Client: The target is bis(5'-nucleosyl)-tetraphosphatase (symmetrical), from Pseudomonadota.

Target sequence: MATYLIGDVHGCYDELIALLHKVEFTPGKDTLWLTGDLVARGPGSLDVLRYVKSLGDSVRLVLGNHDLHLLAVFAGISRNKPKDRLTPLLEAPDADELLNWLRRQPLLQIDEEKKLVMAHAGITPQWIYRPPKSARAM

Starting binder: MIYSLYEFEGYMLLFEEDDDGEIDAFLISIKGGAIDIKGAVKAKNAEEAFELLKEKYGDEYEEVFEYFQ

Co-folded model of the target and the binder:
């Protein structure tokens, strides 16, 4: 039983599969942690989402800003940028299923037994207050 | 890079710096256990990001922006 950590897949499906095959990743036995930004830029965002969703409990992920951008496009809030190569995913027959699954994924993962906190790269920890501190300095 | 973990009544503001140094900023609802994007802007820094979100979405989400101010 092993734990693998992979960052910034960015739609690179073939590369993801090759890496997991090389390390002999075994769904149901091993755990894959994904730090976000699964989609955009690379040509395989659709295949990445289909694959990662199929892993069920073998995967733990957090959402990054490109995943959130995809959700913003899906919601009609933001425009799709052709260079992000998201159109095949957005037009796929299972797009609604995949994107509703994606938006249920967390922004933060905490594993208290391993004493691990995973968030997408570049996140600065902040204290939570009631009410929170003013954000004027940020 | 800037990230907020604060939540107010199921809403969050989330700011993340991209590779170009600009800020992707989102107004997010997490009600019902799923992320619902309510607003998005891109800004040159976090202060501008907050003000742009507030300018664009503040009338509907006044209490949210007052809380995070």

Consultant: All structures and outcomes here are computed, with binding judged by a model's score rather than measured.

Client: The first mutant is Y3->F/E16->D/D19->M. Binder Y3 grazes target L107, I123 and T124, binder E16 hydrogen-bonds to target H120 and the N65 backbone, and binder D19 forms a salt bridge with target R41. What happens?

Consultant: It is a poorer predicted binder. The binder shifts, F3 finds no lasting partner, and M19 gives up the salt bridge. The shorter D16 bonds to N65 but misses H120. These losses may add up, though none is isolated.

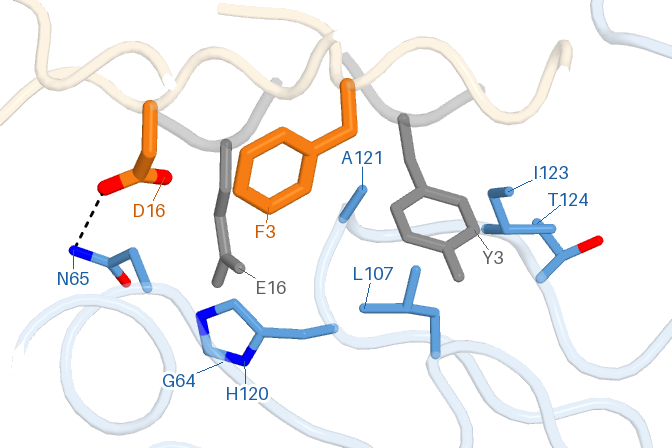
Y3->F and E16->D near target N65, H120 and A121, with old side chains gray, new ones orange and target residues blue. Only one of the repeated predictions is pictured each time, with dashes for its possible hydrogen bonds; the text goes by what most predictions agree on, which may be fewer bonds.

Client: Back on the starting design, what about E16->K/I35->P/G39->S? Besides E16's bonds, I35 lies against target L68, R103 and L107 and bonds to R103 through its backbone, while G39 brushes target I77.

Consultant: A large predicted loss, with no reliable placement of the binder. Proline lacks a backbone NH and could disrupt the pairing with R103, but the charge reversal at 16 may also contribute.

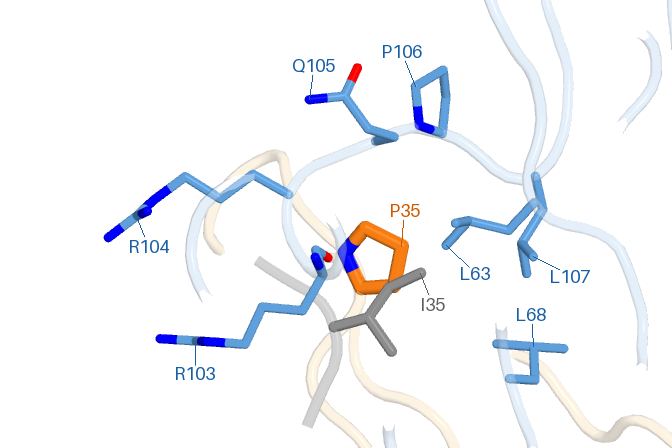
I35->P near target L68, R103 and L107.

Client: And E16->T/K42->W/F68->L? E16 bonds to target N65 and H120, K42 sits near the like-charged target K81, and binder F68 has no steady partner.

Consultant: Inferior by the score. T16 only rests against N65, and neither other replacement engages the target. The binder moves, losing M12's contact with target L107, D24's bond to N65 and I35's contact with target L68, which may explain the decline.

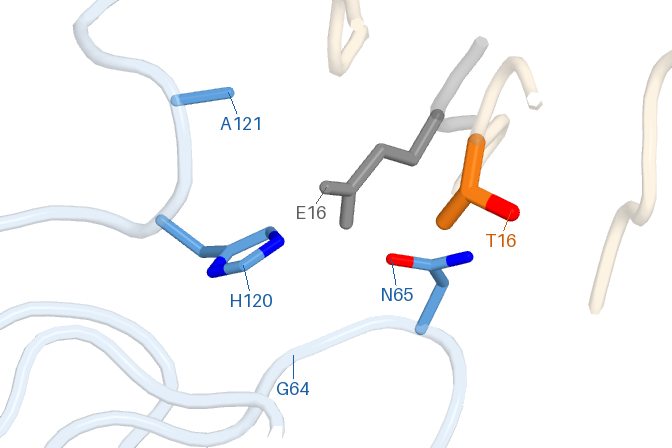
E16->T near target N65 and H120.

Client: Next is Y6->F/F26->Y/A40->S. Y6 touches target W127 and P132, F26 sits against target N65, L68 and H69, and A40 skims target I77 and S78.

Consultant: This is a far poorer predicted binder. In the shifted complex F6 loses its partners, Y26 makes only glancing contacts, and S40 stays peripheral. Binder I35 also leaves L68. The patch around L68 may have no room for an added hydroxyl.

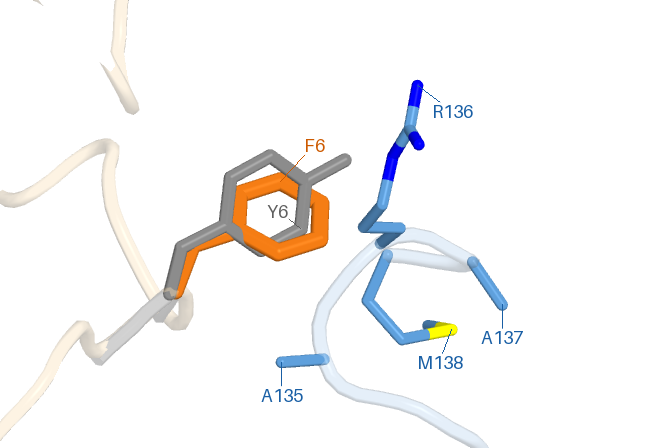
Y6->F near target R136 and A137, with the old binder overlaid on the new pose.

Client: How does L5->M/M12->V/D19->E fare? L5 has no steady contact, M12 touches target L107, and D19 pairs with target R41.

Consultant: It gives a predicted gain and becomes the working design. M5 and V12 both meet L107, and the longer E19 lies against R41 while keeping the salt bridge. As the binder resettles, its Y3 reaches target H120 and its I35 trades L68 for L71. Better hydrophobic coverage of L107 is a plausible reason.

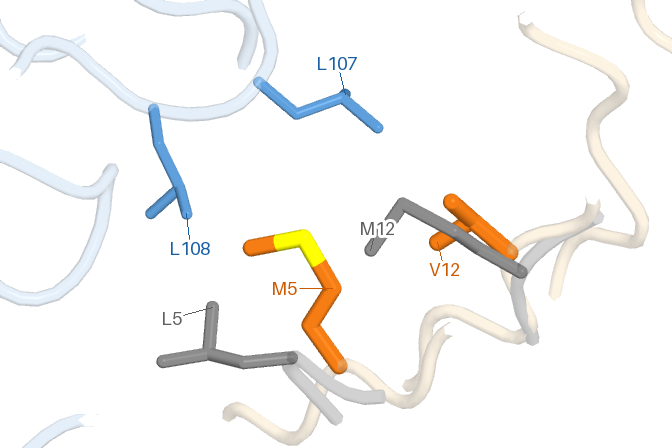
L5->M and M12->V near target L107 and L108, with the old binder overlaid on the new pose.

Client: From there, K38->S/K42->E/F68->Y? K38 brushes target I77, K42 faces target K81, and binder F68 is still unengaged.

Consultant: Far inferior by the score, even though E42 forms a salt bridge with K81. S38 still brushes I77, Y68 finds no partner, and binder I35 loses target L71. The contacts hardly explain so large a drop.

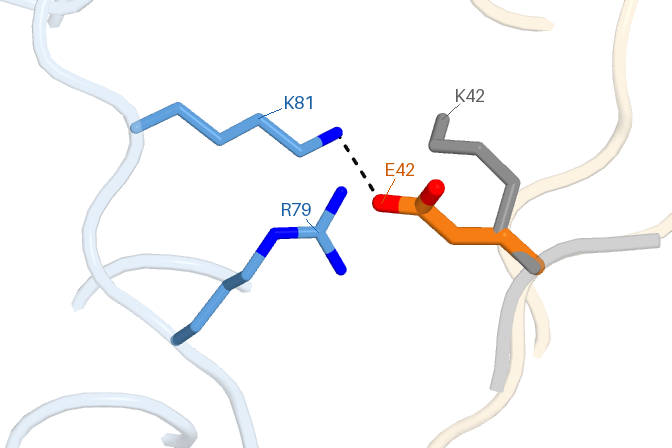
K42->E near target R79 and K81.

Client: What about Y3->V/Y6->R/L14->Y? Y3 now lies against target A119, H120 and A121, Y6 has no lasting partner, and L14 touches target L68.

Consultant: A better predicted binder, so all three substitutions join the working design. In a shifted pose, V3 touches A121 and makes a backbone hydrogen bond with target G122, R6 lies against target W127, and Y14 spans target N65, L68 and L107. Binder E16 no longer presses against H120 but still bonds to it. Valine suits a strand and the larger ring covers more surface, so either could help, as could R6.

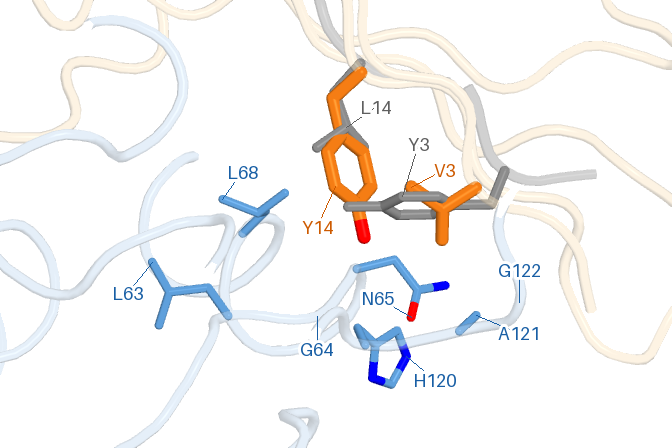
Y3->V and L14->Y near target N65, L68, A121 and G122.

Client: Then D18->N/G32->N/A46->I, where none of the old residues steadily touches the target?

Consultant: The score is essentially level, and the working design stays. N18 just grazes target N65 and the others remain unengaged, so these positions probably matter little to the interface.

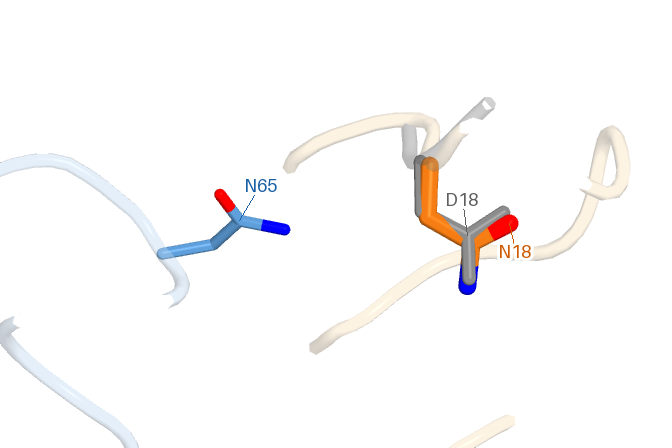
D18->N near target N65.

Client: And V3->L/G33->M/D36->E? V3 engages target A121 and G122, G33 skims target A137, and D36 skims target R103.

Consultant: No real predicted change. L3 loses its partners, while M33 and E36 brush target R104 and R103 respectively. The binder moves, its I35 leaving target L107 and its I2 reaching H120, which perhaps compensates.

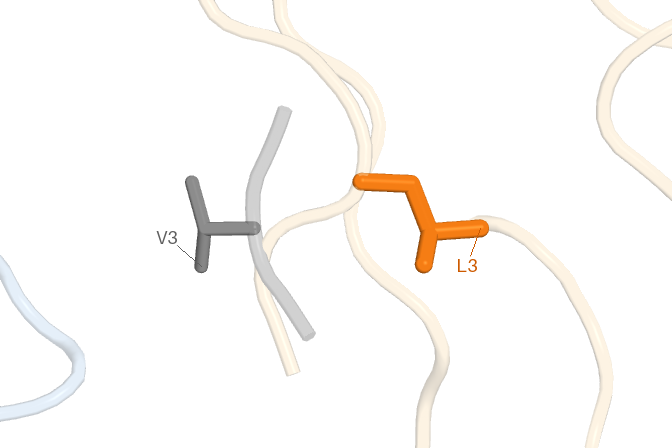
V3->L, with the old binder overlaid on the new pose and no target residue close enough to draw.

Client: Consider M5->L/E7->K/E16->K. M5 touches target L107 and W127, E7 is free, and E16 bonds to target N65 and H120 near the like-charged target D37.

Consultant: The result is a predicted loss. The binder shifts, L5 moves to target L108, and K7 stays free. K16 touches N65 and H120 without hydrogen bonds. Removing the acid near D37 evidently does not rescue this combination, and the displacement from L107 and W127 may hurt.

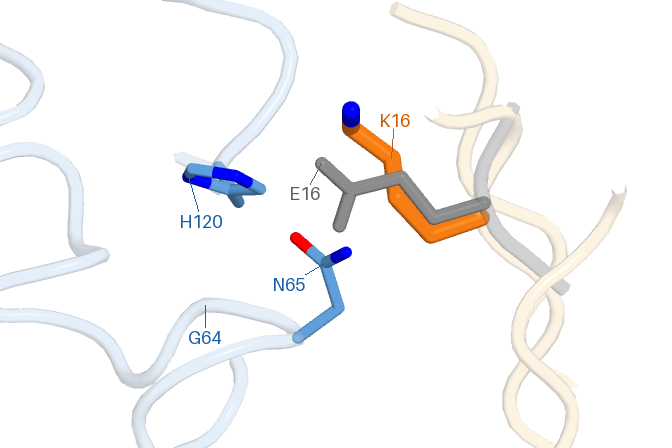
E16->K near target N65 and H120.

Client: What of E16->I/A34->G/I35->M? Alongside E16's bonds, A34 touches target R103 and R104, and I35 contacts target L63, L71, R103 and L107.

Consultant: About equal by the score, so nothing carries forward. I16 rests against target N65, H120 and A121, while G34 loosens its hold. M35 keeps the backbone pairing with R103, loses L71 and reaches target M138, as do binder M5 and V12 in the shifted pose. New nonpolar contacts may offset the lost ones.

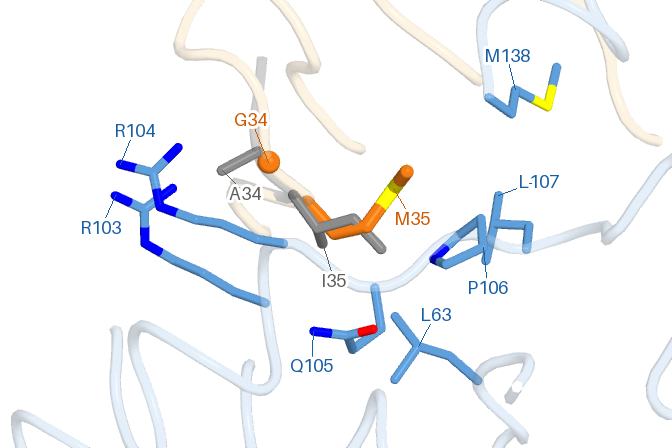
I35->M and A34->G near target R103, R104, L107 and M138.

Client: And E16->A/E19->L/K42->I? That removes the bonds to target N65 and H120, the salt bridge to R41, and the like charge beside K81.

Consultant: Predicted binding is much the same. A16 touches N65, as binder M1 now does, L19 has no partner, and I42 grazes K81. Either those polar links are dispensable, or relief of charge repulsion balances their loss.

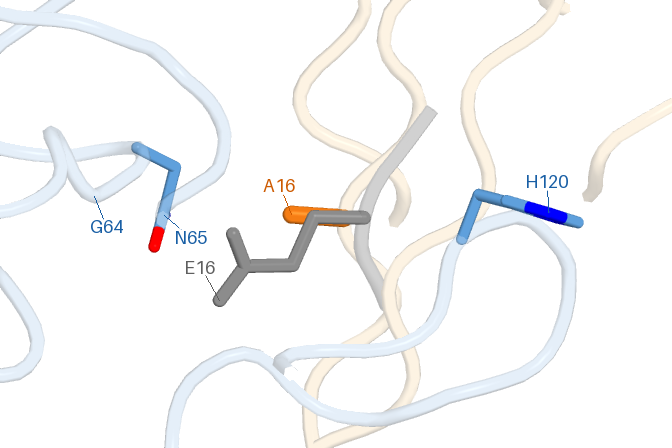
E16->A near target N65 and H120.

Client: Next, Y14->F/F26->H/I30->F. Y14 covers target N65, L68 and L107, F26 covers target N65, L68 and H69, and I30 is unengaged.

Consultant: That makes a poorer predicted binder. F14 loses N65, H26 keeps only L68, and F30 adds no contact. Binder V3 also leaves target A121 as I2 reaches H120. Thinner coverage around N65 is a likely cost.

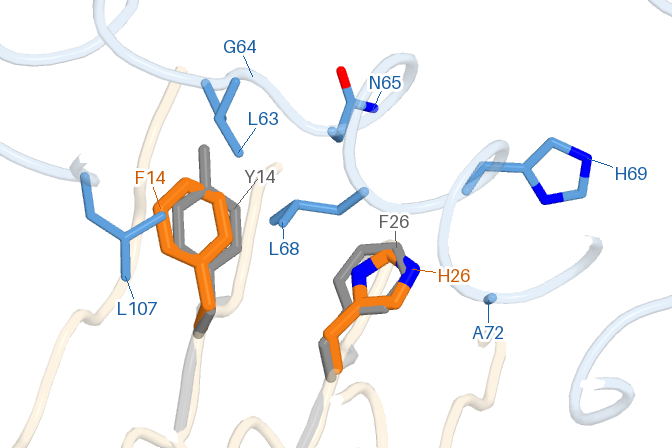
Y14->F and F26->H near target N65, L68, H69 and L107.

Client: How about R6->I/E16->Q/E19->Y? R6 lies against target W127, E16 bonds to N65 and H120, and E19 pairs with R41.

Consultant: It is inferior by the score. Q16 still bonds to both partners, but I6 and Y19 make no lasting contact. Since an earlier mutant tolerates losing the salt bridge, suspicion falls on R6, whose flat, charged end suits an aromatic ring. That remains an inference.

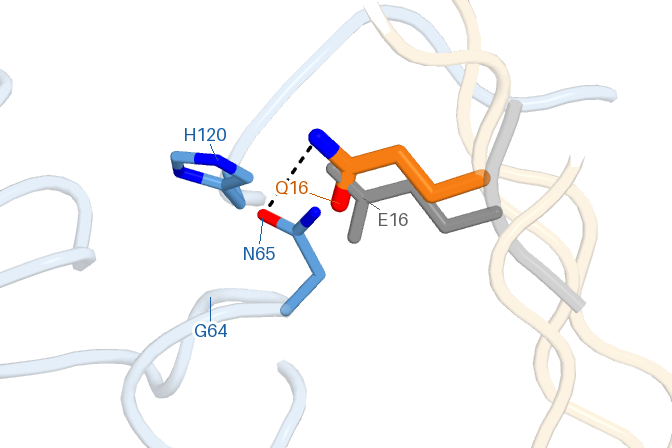
E16->Q near target N65 and H120.

Client: And M5->Q/F26->T/I30->Y? M5 touches target L107 and W127, F26 touches N65, L68 and H69, and I30 has no partner.

Consultant: The predicted loss is large. Q5 and T26 both disengage, the binder shifts, and its V12 leaves L107, though Y30 reaches that residue. Polar replacements probably serve these largely nonpolar patches badly.

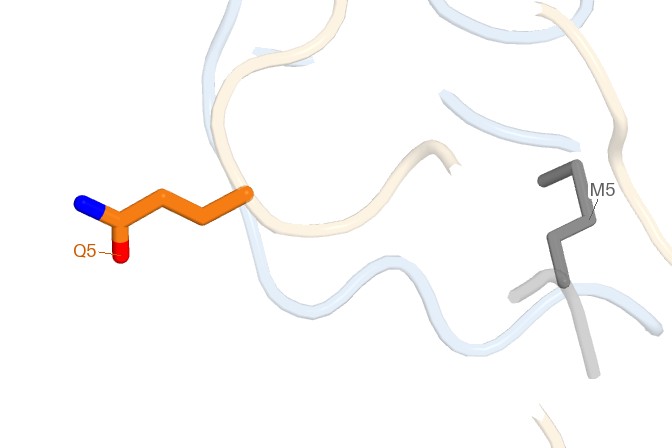
M5->Q, with the old binder overlaid on the new pose and no target residue close enough to draw.

Client: What about Y14->F/D24->N/D36->N? Y14 spans target N65, L68 and L107, D24 hydrogen-bonds to N65, and D36 skims target R103.

Consultant: A predicted loss, despite a new bond from N36 to R103. F14 again loses N65, and N24 touches it without bonding. The pose changes, with binder V3 leaving A121 and I2 reaching H120. Both F14 mutants decline, suggesting that the tyrosine hydroxyl matters, although neither isolates it.

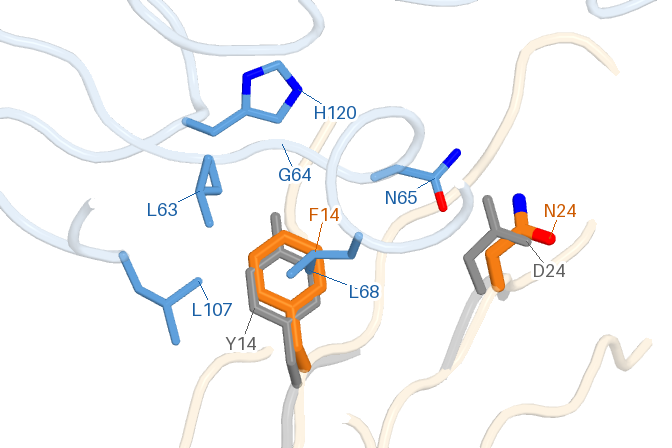
Y14->F and D24->N near target N65, L68 and L107.

Client: Then E7->P/E16->F/D36->E? E7 is free, E16 bonds to target N65 and H120, and D36 brushes R103.

Consultant: The score rates it inferior. F16 lies against N65 and H120, P7 stays free, and E36 still brushes R103. The binder shifts, taking V3 off target A121 and I35 off L107. Proline may distort the first strand, or the bulky ring may displace it.

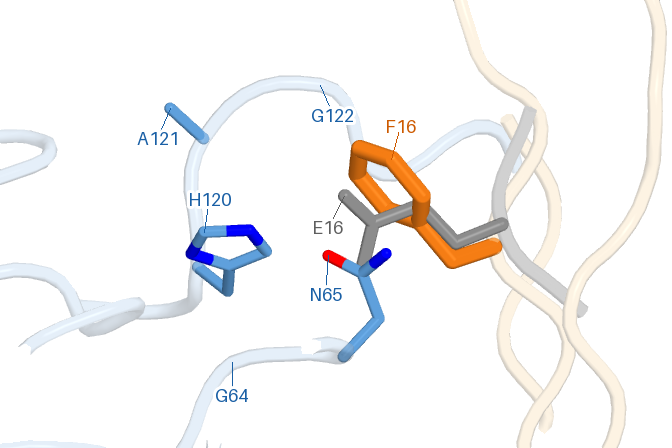
E16->F near target N65, H120 and A121.

Client: And S4->P/M5->N/E7->R? S4 grazes target W127, M5 touches L107 and W127, and E7 has no partner.

Consultant: It is a poorer predicted binder. None of the new residues holds the target, and binder V3 loses A121 as the pose moves. A proline in the strand and a polar residue at 5 are both plausible causes.

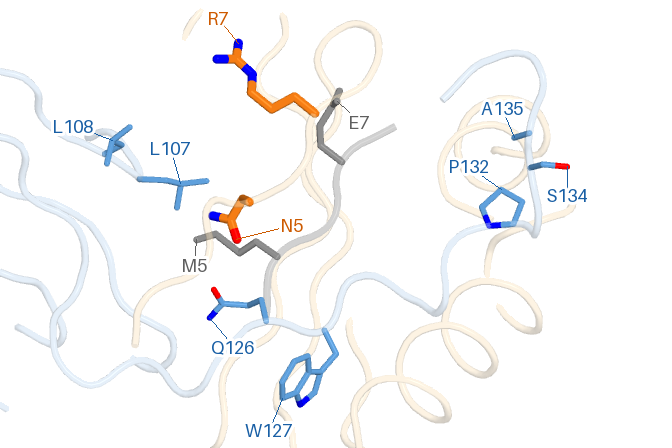
M5->N and E7->R near target L107 and W127.

Client: What about I2->D/M5->L/I35->L? I2 skims target G122 and T124, M5 touches L107 and W127, and I35 contacts L63, L71, R103 and L107.

Consultant: The prediction is effectively unchanged. D2 stays peripheral and L5 keeps both partners, so leucine can serve there. L35 loses L63 and L71 but retains L107 and the backbone bonds to R103, which may be what matters most.

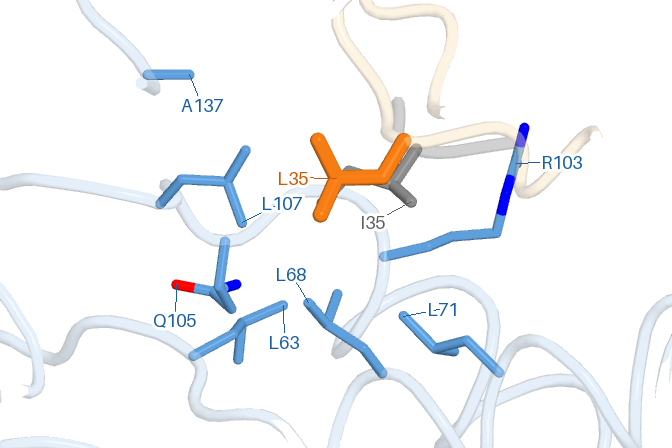
I35->L near target L63, L71, R103 and L107.

Client: Which design comes out best overall?

Consultant: The working design carrying Y3->V/L5->M/Y6->R/M12->V/L14->Y/D19->E. It is far superior to the start by the score, with a confidently predicted interface.

Final binder: MIVSMREFEGYVLYFEEDEDGEIDAFLISIKGGAIDIKGAVKAKNAEEAFELLKEKYGDEYEEVFEYFQ

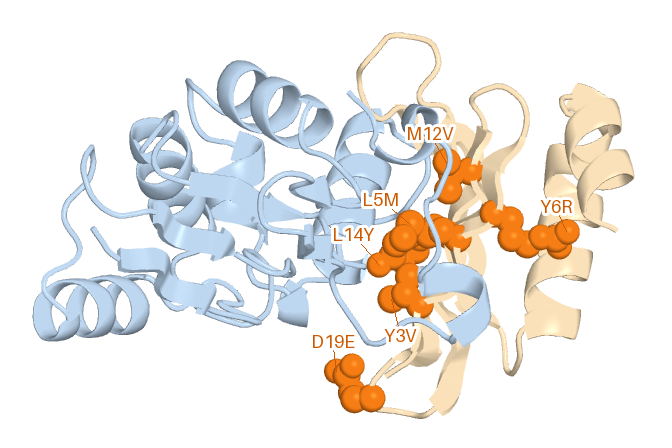
The final complex, with the target pale blue, the binder pale orange and side chains that differ from the start as orange spheres.

Client: So what does this target want from a binder?

Consultant: The predictions favor nonpolar coverage of target L68, L107 and W127, supported by backbone bonds to R103 and G122. On the binder, that means methionine or perhaps leucine at 5, valine at 12, tyrosine at 14 and phenylalanine at 26, with isoleucines at 28 and 37 covering the target helix from L68 to A72. Position 35 accepts isoleucine, leucine or methionine with its backbone pairing intact. V3 beside G122, R6 against W127 and D24 bonded to N65 are reasonable to keep.

The acids at 16 and 19 look more negotiable. Mutants with alanine or isoleucine at 16 hold level, while those with the other replacements tried decline.

The predictions disfavor polar residues at 5, replacing F26, removing Y14's hydroxyl, and proline in the first strand or at 35. A new salt bridge to K81 does not guarantee a gain. Because the substitutions come in groups, each preference is an inference.